Researcher: The target is a bacterial DUF7832 domain-containing protein, possibly just one domain of it. Its site is formed by helices, loops and a little strand, and mixes aromatic, aliphatic and charged side chains.

The target sequence is: MKYDDAEWHSGGEFPKDSPSEYGATHIALFLKWCFLKGWIGELHKDERQSEDLELLLNDKLSATEFFLKYCDGKLTDEDFDEFGNDFASQYYGDDGLYFDDYVKHFGHLIYVAPESEHDFKEYSAVLEDRYQTGILTKTQRKAEKPWWKFW

The starting design, a 92-residue minibinder, is: QSRSIIAILFRIHHYMFRLKDLLEELKSTSDPEAIAELIKEIIDVIIRLILVLEEFLELLSDDDDHHHRRSRKSDDDDDEDAAARRRRRLRA

Backbone model:
């Protein structure tokens, strides 16, 4: 299963003055956060990337650099273990809330701001809250507030 | 409000380019089983685009009714928060 592709974001209405790698930021931050949860797929247990993976997890390598170098700009179910794919297939999936949360947090900075460690740490709190509450999809969000309920 | 529009455009951008890639792959694929899987995925992406576009049209309709949807506390659908717009979801 392919969740996303940086090339899907670097065309069309993508800002002309932004580096194309800014189309990968939202993908790379999700990857890093899932890796910090320990949901690392077998693809990434290759010894050739083990040093860079350690740097990524210790905030010494940018998530975008790691993602573009080792994932070829593509986020797939090979990047995660079974727990990560259970989470990602819901949250990052077509009914998921990931894009809504990313837009809510970054707004007009999408595609134009460089990745930053400060932004990742703040955004990680949003992702952790989703994990803890288990409300990952639009369907799950609606089930908590039934449509027939008078506000 | 502008965040809701940005979220819709972000998803439109994602699905439009995903569809473009699938259509290009379909042109170069000759294996019948691979063709069937591509067509299935293409149909799913088109359905996703239709749903996002429907949400966009609902947002534009709510924008025309902007001054009436706040502070309704009486009957139906009176719980409008500041960031939300009334959305009718007709999906099954």
């Amino acid at each position: 299963m392919k969740y996303d592709d940086a090339e899907w974001h670097s065309g069309g209405e993508f800002p002309k003055d932004s580096p194309s790698e800014y189309g990968a930021t939202h993908i790379a931050l999700f990857l890093k956060w899932c890796f910090l949860k320990g949901w690392i797929g077998e693809l990434h247990k290759d010894e050739r990337q083990s040093e860079d993976l350690e740097l990524l997890l210790n905030d010494k390598l940018s998530a975008t650099e790691f993602f573009l170098k080792y994932c070829d700009g593509k986020l797939t179910d090979e990047d995660f273990d079974e727990f990560g794919n259970d989470f990602a297939s819901q949250y990052y999936g077509d009914d998921g809330l990931y894009f809504d949360d990313y837009v809510k947090h970054f707004g007009h900075l999408i595609y134009v701001a460089p990745e930053s460690e400060h932004d990742f740490k703040e955004y990680s709190a949003v992702l952790e809250d989703r994990y803890q509450t288990g409300i990952l999809t639009k369907t799950q969000r609606k089930a908590e507030k039934p449509w027939w309920k008078f506000w | 409000q502008s965040r809701s529009i940005i979220a819709i455009l972000f998803r439109i951008h994602h699905y439009m380019f995903r569809l473009k890639d699938l259509l290009e792959e379909l042109k170069s694929t000759s294996d019948p089983e691979a063709i069937a899987e591509l067509i299935k995925e293409i149909i799913d992406v088109i359905i996703r685009l239709i749903l996002v576009l429907e949400e966009f049209l609902e947002l534009l309709s709510d924008d025309d009714d902007h001054h009436h949807r706040r502070s309704r506390k009486s009957d139906d659908d009176d719980d409008e928060d500041a960031a939300a717009r009334r959305r009718r979801r007709l999906r099954a």

Modeller: All structures and binding effects discussed here are computed predictions, not measurements. The starting design has no reliably placed binding mode.

Researcher: Round 1 changes the binder with I6F/D77W, in its first helix and a loop. What happens?

Modeller: The pair underperforms in silico, so the starting design stays. Both mutations add aromatic bulk, but neither version docks convincingly, leaving no contacts to explain the difference.

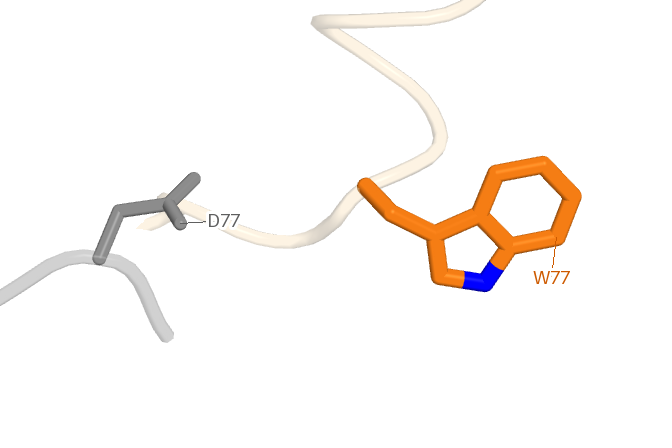
D77W, with the old binder laid onto the new pose, the old side chain gray and the new one orange; target residues would be blue, but none is near enough to draw. Each close-up shows one of several predicted models, with close polar atoms joined by dashes; the text goes by what most predictions agree on, which may be fewer bonds.

Researcher: And L9H/A83F, also in the first helix and a loop?

Modeller: That is predicted to boost binding and becomes the best design so far. The binder now has a well-defined pose. Yet neither new residue holds a steady contact with the target, so the gain is unexplained and cannot be assigned to either mutation.

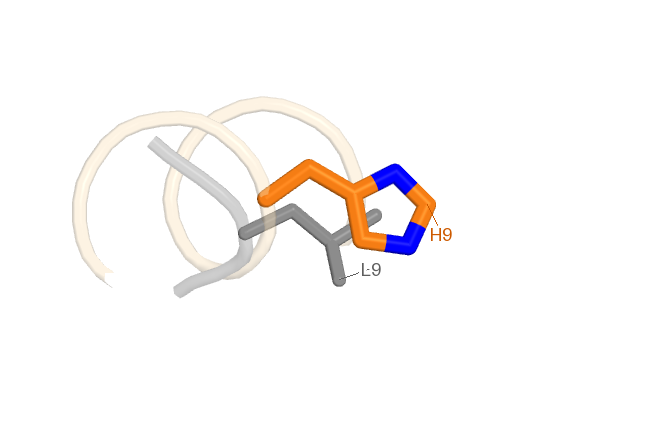
L9H, with no target residue near enough to draw.

Researcher: Round 3 adds R3L/F10V, both in the first helix.

Modeller: Predicted affinity is far lower, and the pair is dropped. Binder R3 had hydrogen-bonded to the backbone of target V103 and K104, while binder F10 nestled among target H9, H26, F99, Y102, V103, I110 and Y111. The variant has no dependable pose. Leucine cannot make those side-chain hydrogen bonds, and valine may underfill that largely aromatic pocket, but this round cannot separate the effects.

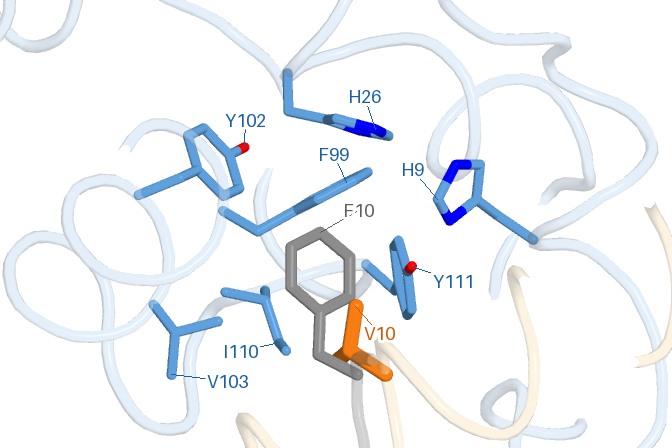
F10V with target H9, H26, F99, Y102, V103, I110 and Y111.

Researcher: What about R3M/A7V in the same helix?

Modeller: It is inferior by the score and is not kept. Methionine gives up binder R3's hydrogen bonds, and valine adds branching where the small A7 rested against target V103. Crowding there is plausible, but the pose becomes uncertain and either mutation could be responsible.

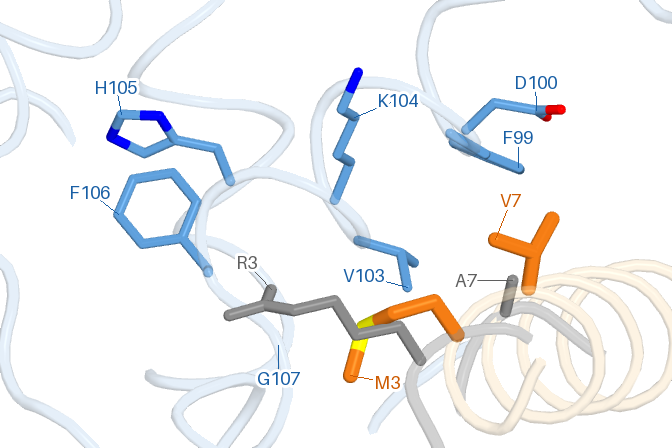
R3M/A7V with target F99, D100 and V103 through G107.

Researcher: Round 5 is R18K, farther along that helix.

Modeller: Predicted affinity is about the same, so R18 stays. Like arginine, lysine lies against target W8 and forms a salt bridge with target D94, suggesting that either long, positive side chain serves. The pose shifts: binder Y15 gains a hydrogen bond to D94's backbone, and binder D21 meets target K2 and W8, while binder R11 loses its hydrogen bond to target G96's backbone.

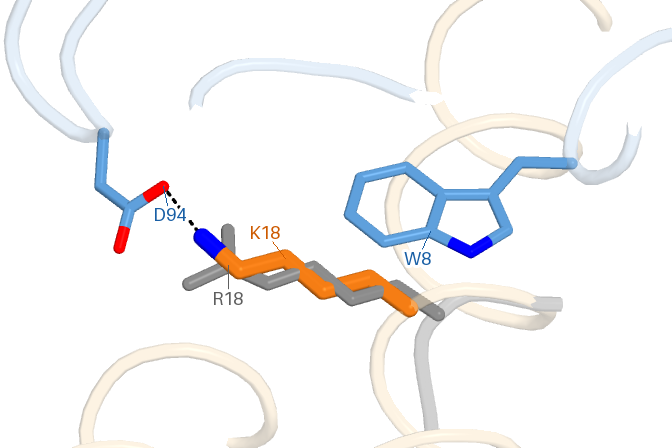
R18K with target W8 and D94.

Researcher: How does H14Q fare?

Modeller: It is predicted to diminish binding, so histidine is retained. From the first helix, binder H14 hydrogen-bonded to target D4 and H9 and also pressed against W8 and F99. With glutamine, the binder cannot be placed reliably. Glutamine can form hydrogen bonds too, so the flat ring and its geometry probably matter among these aromatics.

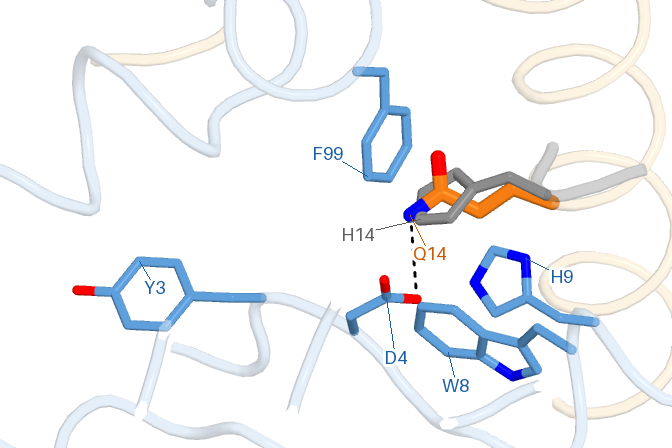
H14Q with target Y3, D4, W8, H9 and F99.

Researcher: Round 7 tries R18E.

Modeller: The variant underperforms in silico and is set aside. Binder R18's contacts with target W8 and D94 give way to an uncertain pose. Glutamate would face D94 with a like charge. Since lysine was tolerated, charge reversal is the likely problem.

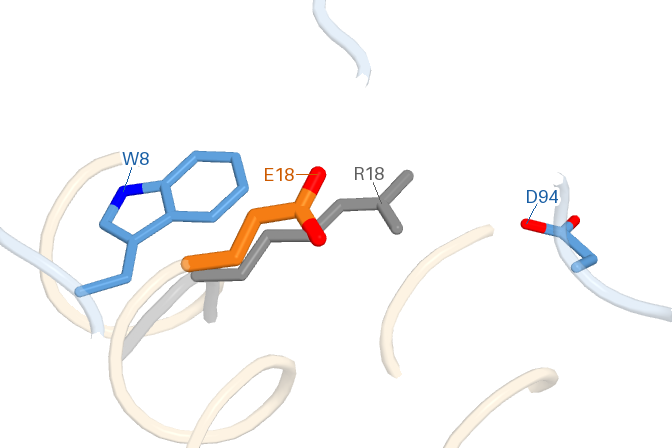
R18E with target W8 and D94.

Researcher: And F10N?

Modeller: It is far inferior by the score, so F10 stays. No trustworthy pose remains. The binder's phenylalanine filled the pocket around target F99, Y102 and Y111; a short, polar amide probably leaves space empty and is costly to bury.

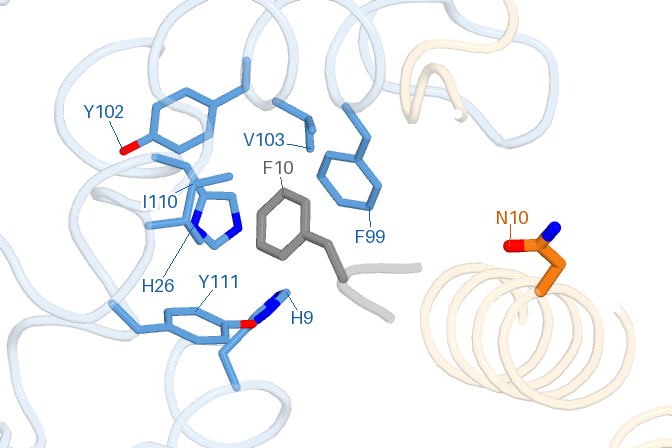
F10N, laid onto the earlier design's pose, with target H9, H26, F99, Y102, V103, I110 and Y111.

Researcher: Round 9 combines R3L/F17G in the first helix.

Modeller: This outperforms the best design so far in silico, and both mutations carry forward. Binder L3 trades arginine's backbone hydrogen bonds for nonpolar contact with target V103. Binder F17 had leaned on target W8, G11 and G12, whereas glycine only grazes W8. As the pose shifts, binder H13 reaches target Y111 and binder D21 pairs with target K2, though binder R11 loses its bond to target G96.

Removing the ring may let the helix settle differently, but neither mutation is isolated. R3L evidently can be tolerated, which points toward F10V as the trouble in round 3.

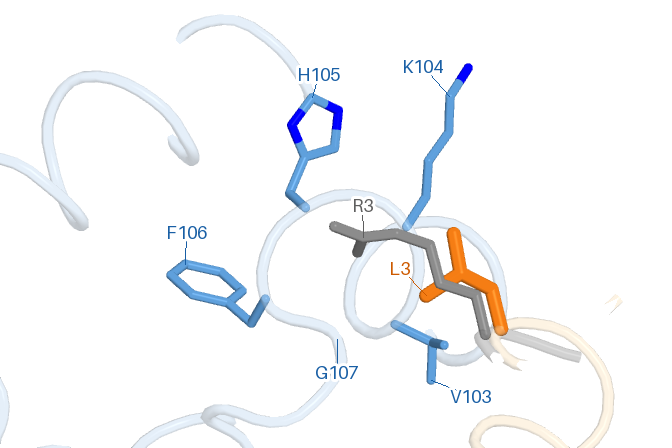
R3L with target V103, K104, H105, F106 and G107.

Researcher: What does R48Y do, in the second helix?

Modeller: It is roughly level by the score and is not adopted. Binder R48 both touched target D94 and formed a salt bridge with it. Tyrosine keeps only the touch, in a shifted pose. That bridge seems dispensable, perhaps because binder R18 also offers D94 a positive partner.

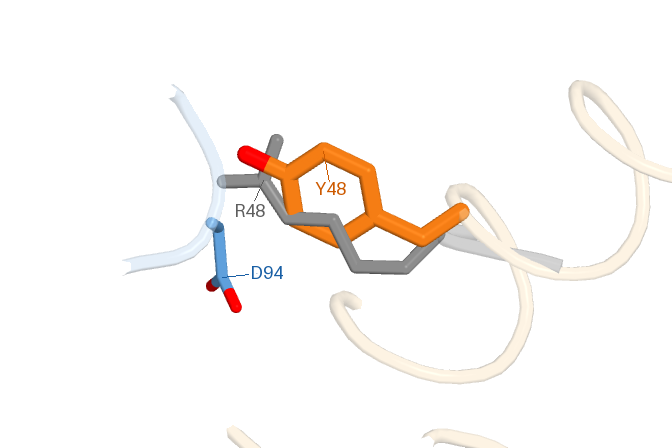
R48Y with target D94.

Researcher: Round 11 is F10S.

Modeller: Predicted affinity falls sharply, and the mutation is discarded. Binder F10's snug seat in the pocket is replaced by an unresolved pose. As with asparagine, a small polar group seems a poor match for those mostly nonpolar walls.

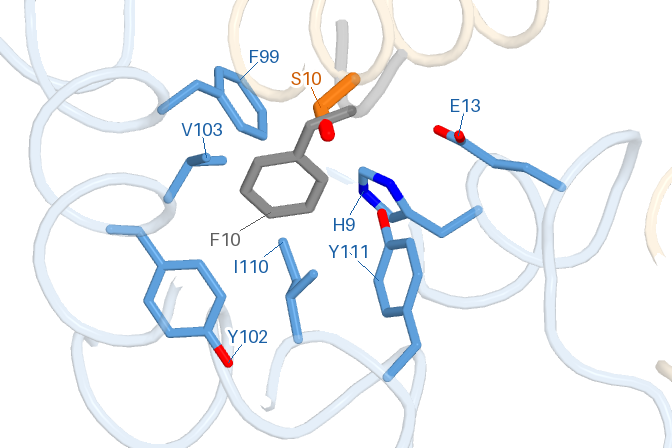
F10S with target H9, E13, F99, Y102, V103, I110 and Y111.

Researcher: And L3H?

Modeller: It makes little difference in silico, so L3 stays. The binder's leucine sat against target V103, while histidine just brushes V103 and G107. Close contact at this end of the helix apparently contributes little.

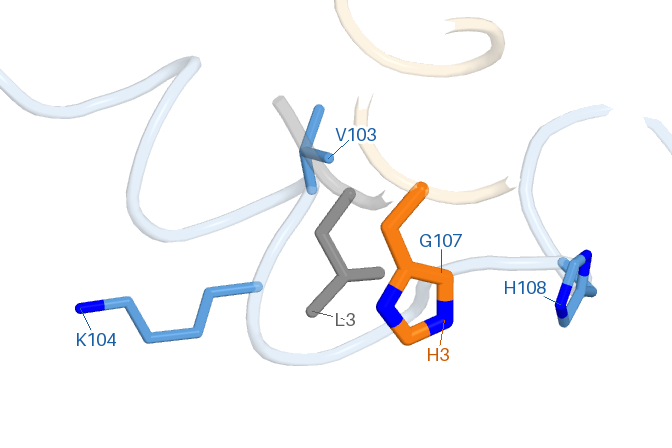
L3H with target V103, K104, G107 and H108.

Researcher: Round 13 puts H13N in the first helix.

Modeller: It is superior by the score and becomes the best design so far. Binder H13 rested against target E13, F14 and Y111. In a shifted pose, asparagine contacts target H9 and G12 and hydrogen-bonds to Y111 and the backbone of E13. Its compact amide, both donor and acceptor, appears to suit these polar groups better than the ring did.

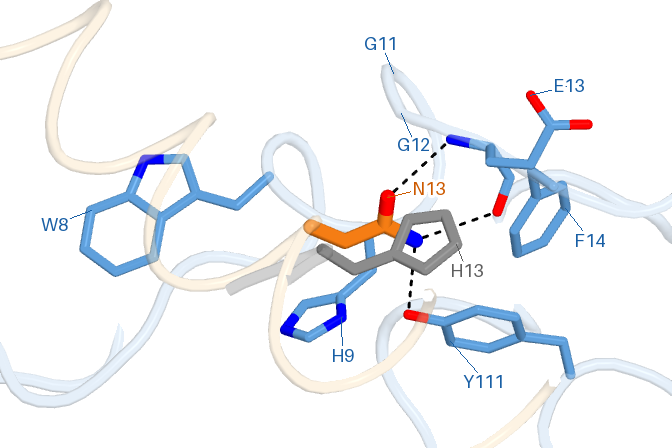
H13N with target W8, H9, G11, G12, E13, F14 and Y111.

Researcher: What about H9S/F10W?

Modeller: The pair is predicted to diminish binding greatly, and neither is kept. Binder H9 had by now come to rest on target E13, which serine scarcely reaches. Tryptophan occupies the pocket and hydrogen-bonds to target H9 and Y111, but loses target I110. The pose moves, and binder N13 loses its contacts with target H9 and G12 and its bond to E13's backbone. The larger ring may displace the helix, although H9S could share the blame.

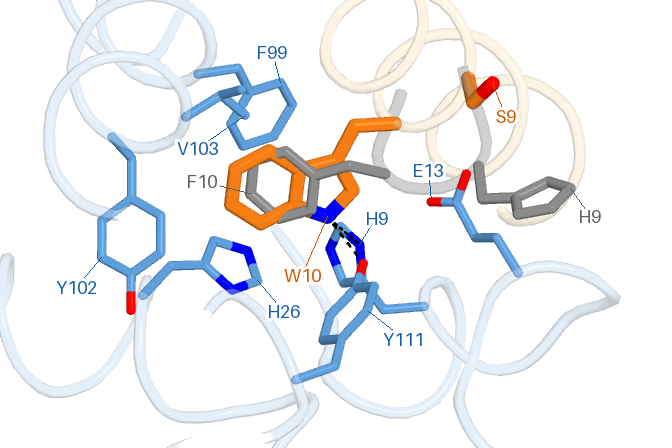
H9S/F10W with target H9, E13, H26, F99, Y102, V103 and Y111.

Researcher: Round 15 is F10M.

Modeller: Predicted affinity is higher, and the mutation is kept. Methionine gives up target H9 but retains H26, F99, Y102, V103, I110 and Y111. With the pose shifted, binder Y15 contacts and hydrogen-bonds to target D94, and binder E55 forms a salt bridge with target K138. A long, flexible nonpolar chain may fill the pocket while letting the helices seat better.

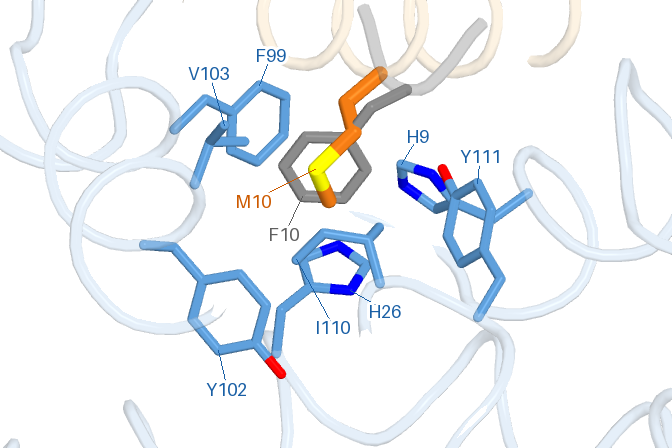
F10M with target H9, H26, F99, Y102, V103, I110 and Y111.

Researcher: Which design is best overall?

Modeller: This one, carrying R3L/L9H/F10M/H13N/F17G/A83F. It is far superior to the start by the score, with a confidently predicted interface.

Its sequence is: QSLSIIAIHMRINHYMGRLKDLLEELKSTSDPEAIAELIKEIIDVIIRLILVLEEFLELLSDDDDHHHRRSRKSDDDDDEDAFARRRRRLRA

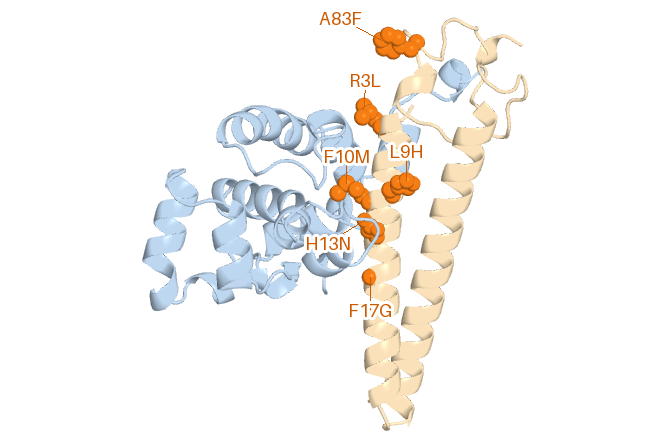
The whole final complex, with the target pale blue, the binder pale orange and side chains that differ from the start as orange spheres.

Researcher: So what does this target want from a binder?

Modeller: The predictions favor a helix that places a sizeable nonpolar side chain at binder position 10, into the pocket lined by target H26, F99, Y102, V103, I110 and Y111. Methionine fares best, followed by phenylalanine. Beside it, they favor asparagine at 13 for target Y111 and the E13 backbone, histidine at 14 for target D4, W8 and F99, and a long positive residue at 18 for target W8 and D94.

Binder L3, I6 and A7 cover target V103. Binder R11, D21 and E55 form salt bridges with target D100, K2 and K138, though none is tested directly. Glycine at 17, whose backbone hydrogen-bonds to target W8, is supported only together with R3L. Positions 3 and 48 seem more forgiving.

The predictions argue against small polar residues at 10, glutamine at 14 and negative charge at 18. Valine or tryptophan at 10 and valine at 7 are also suspect, though each appears only alongside another mutation.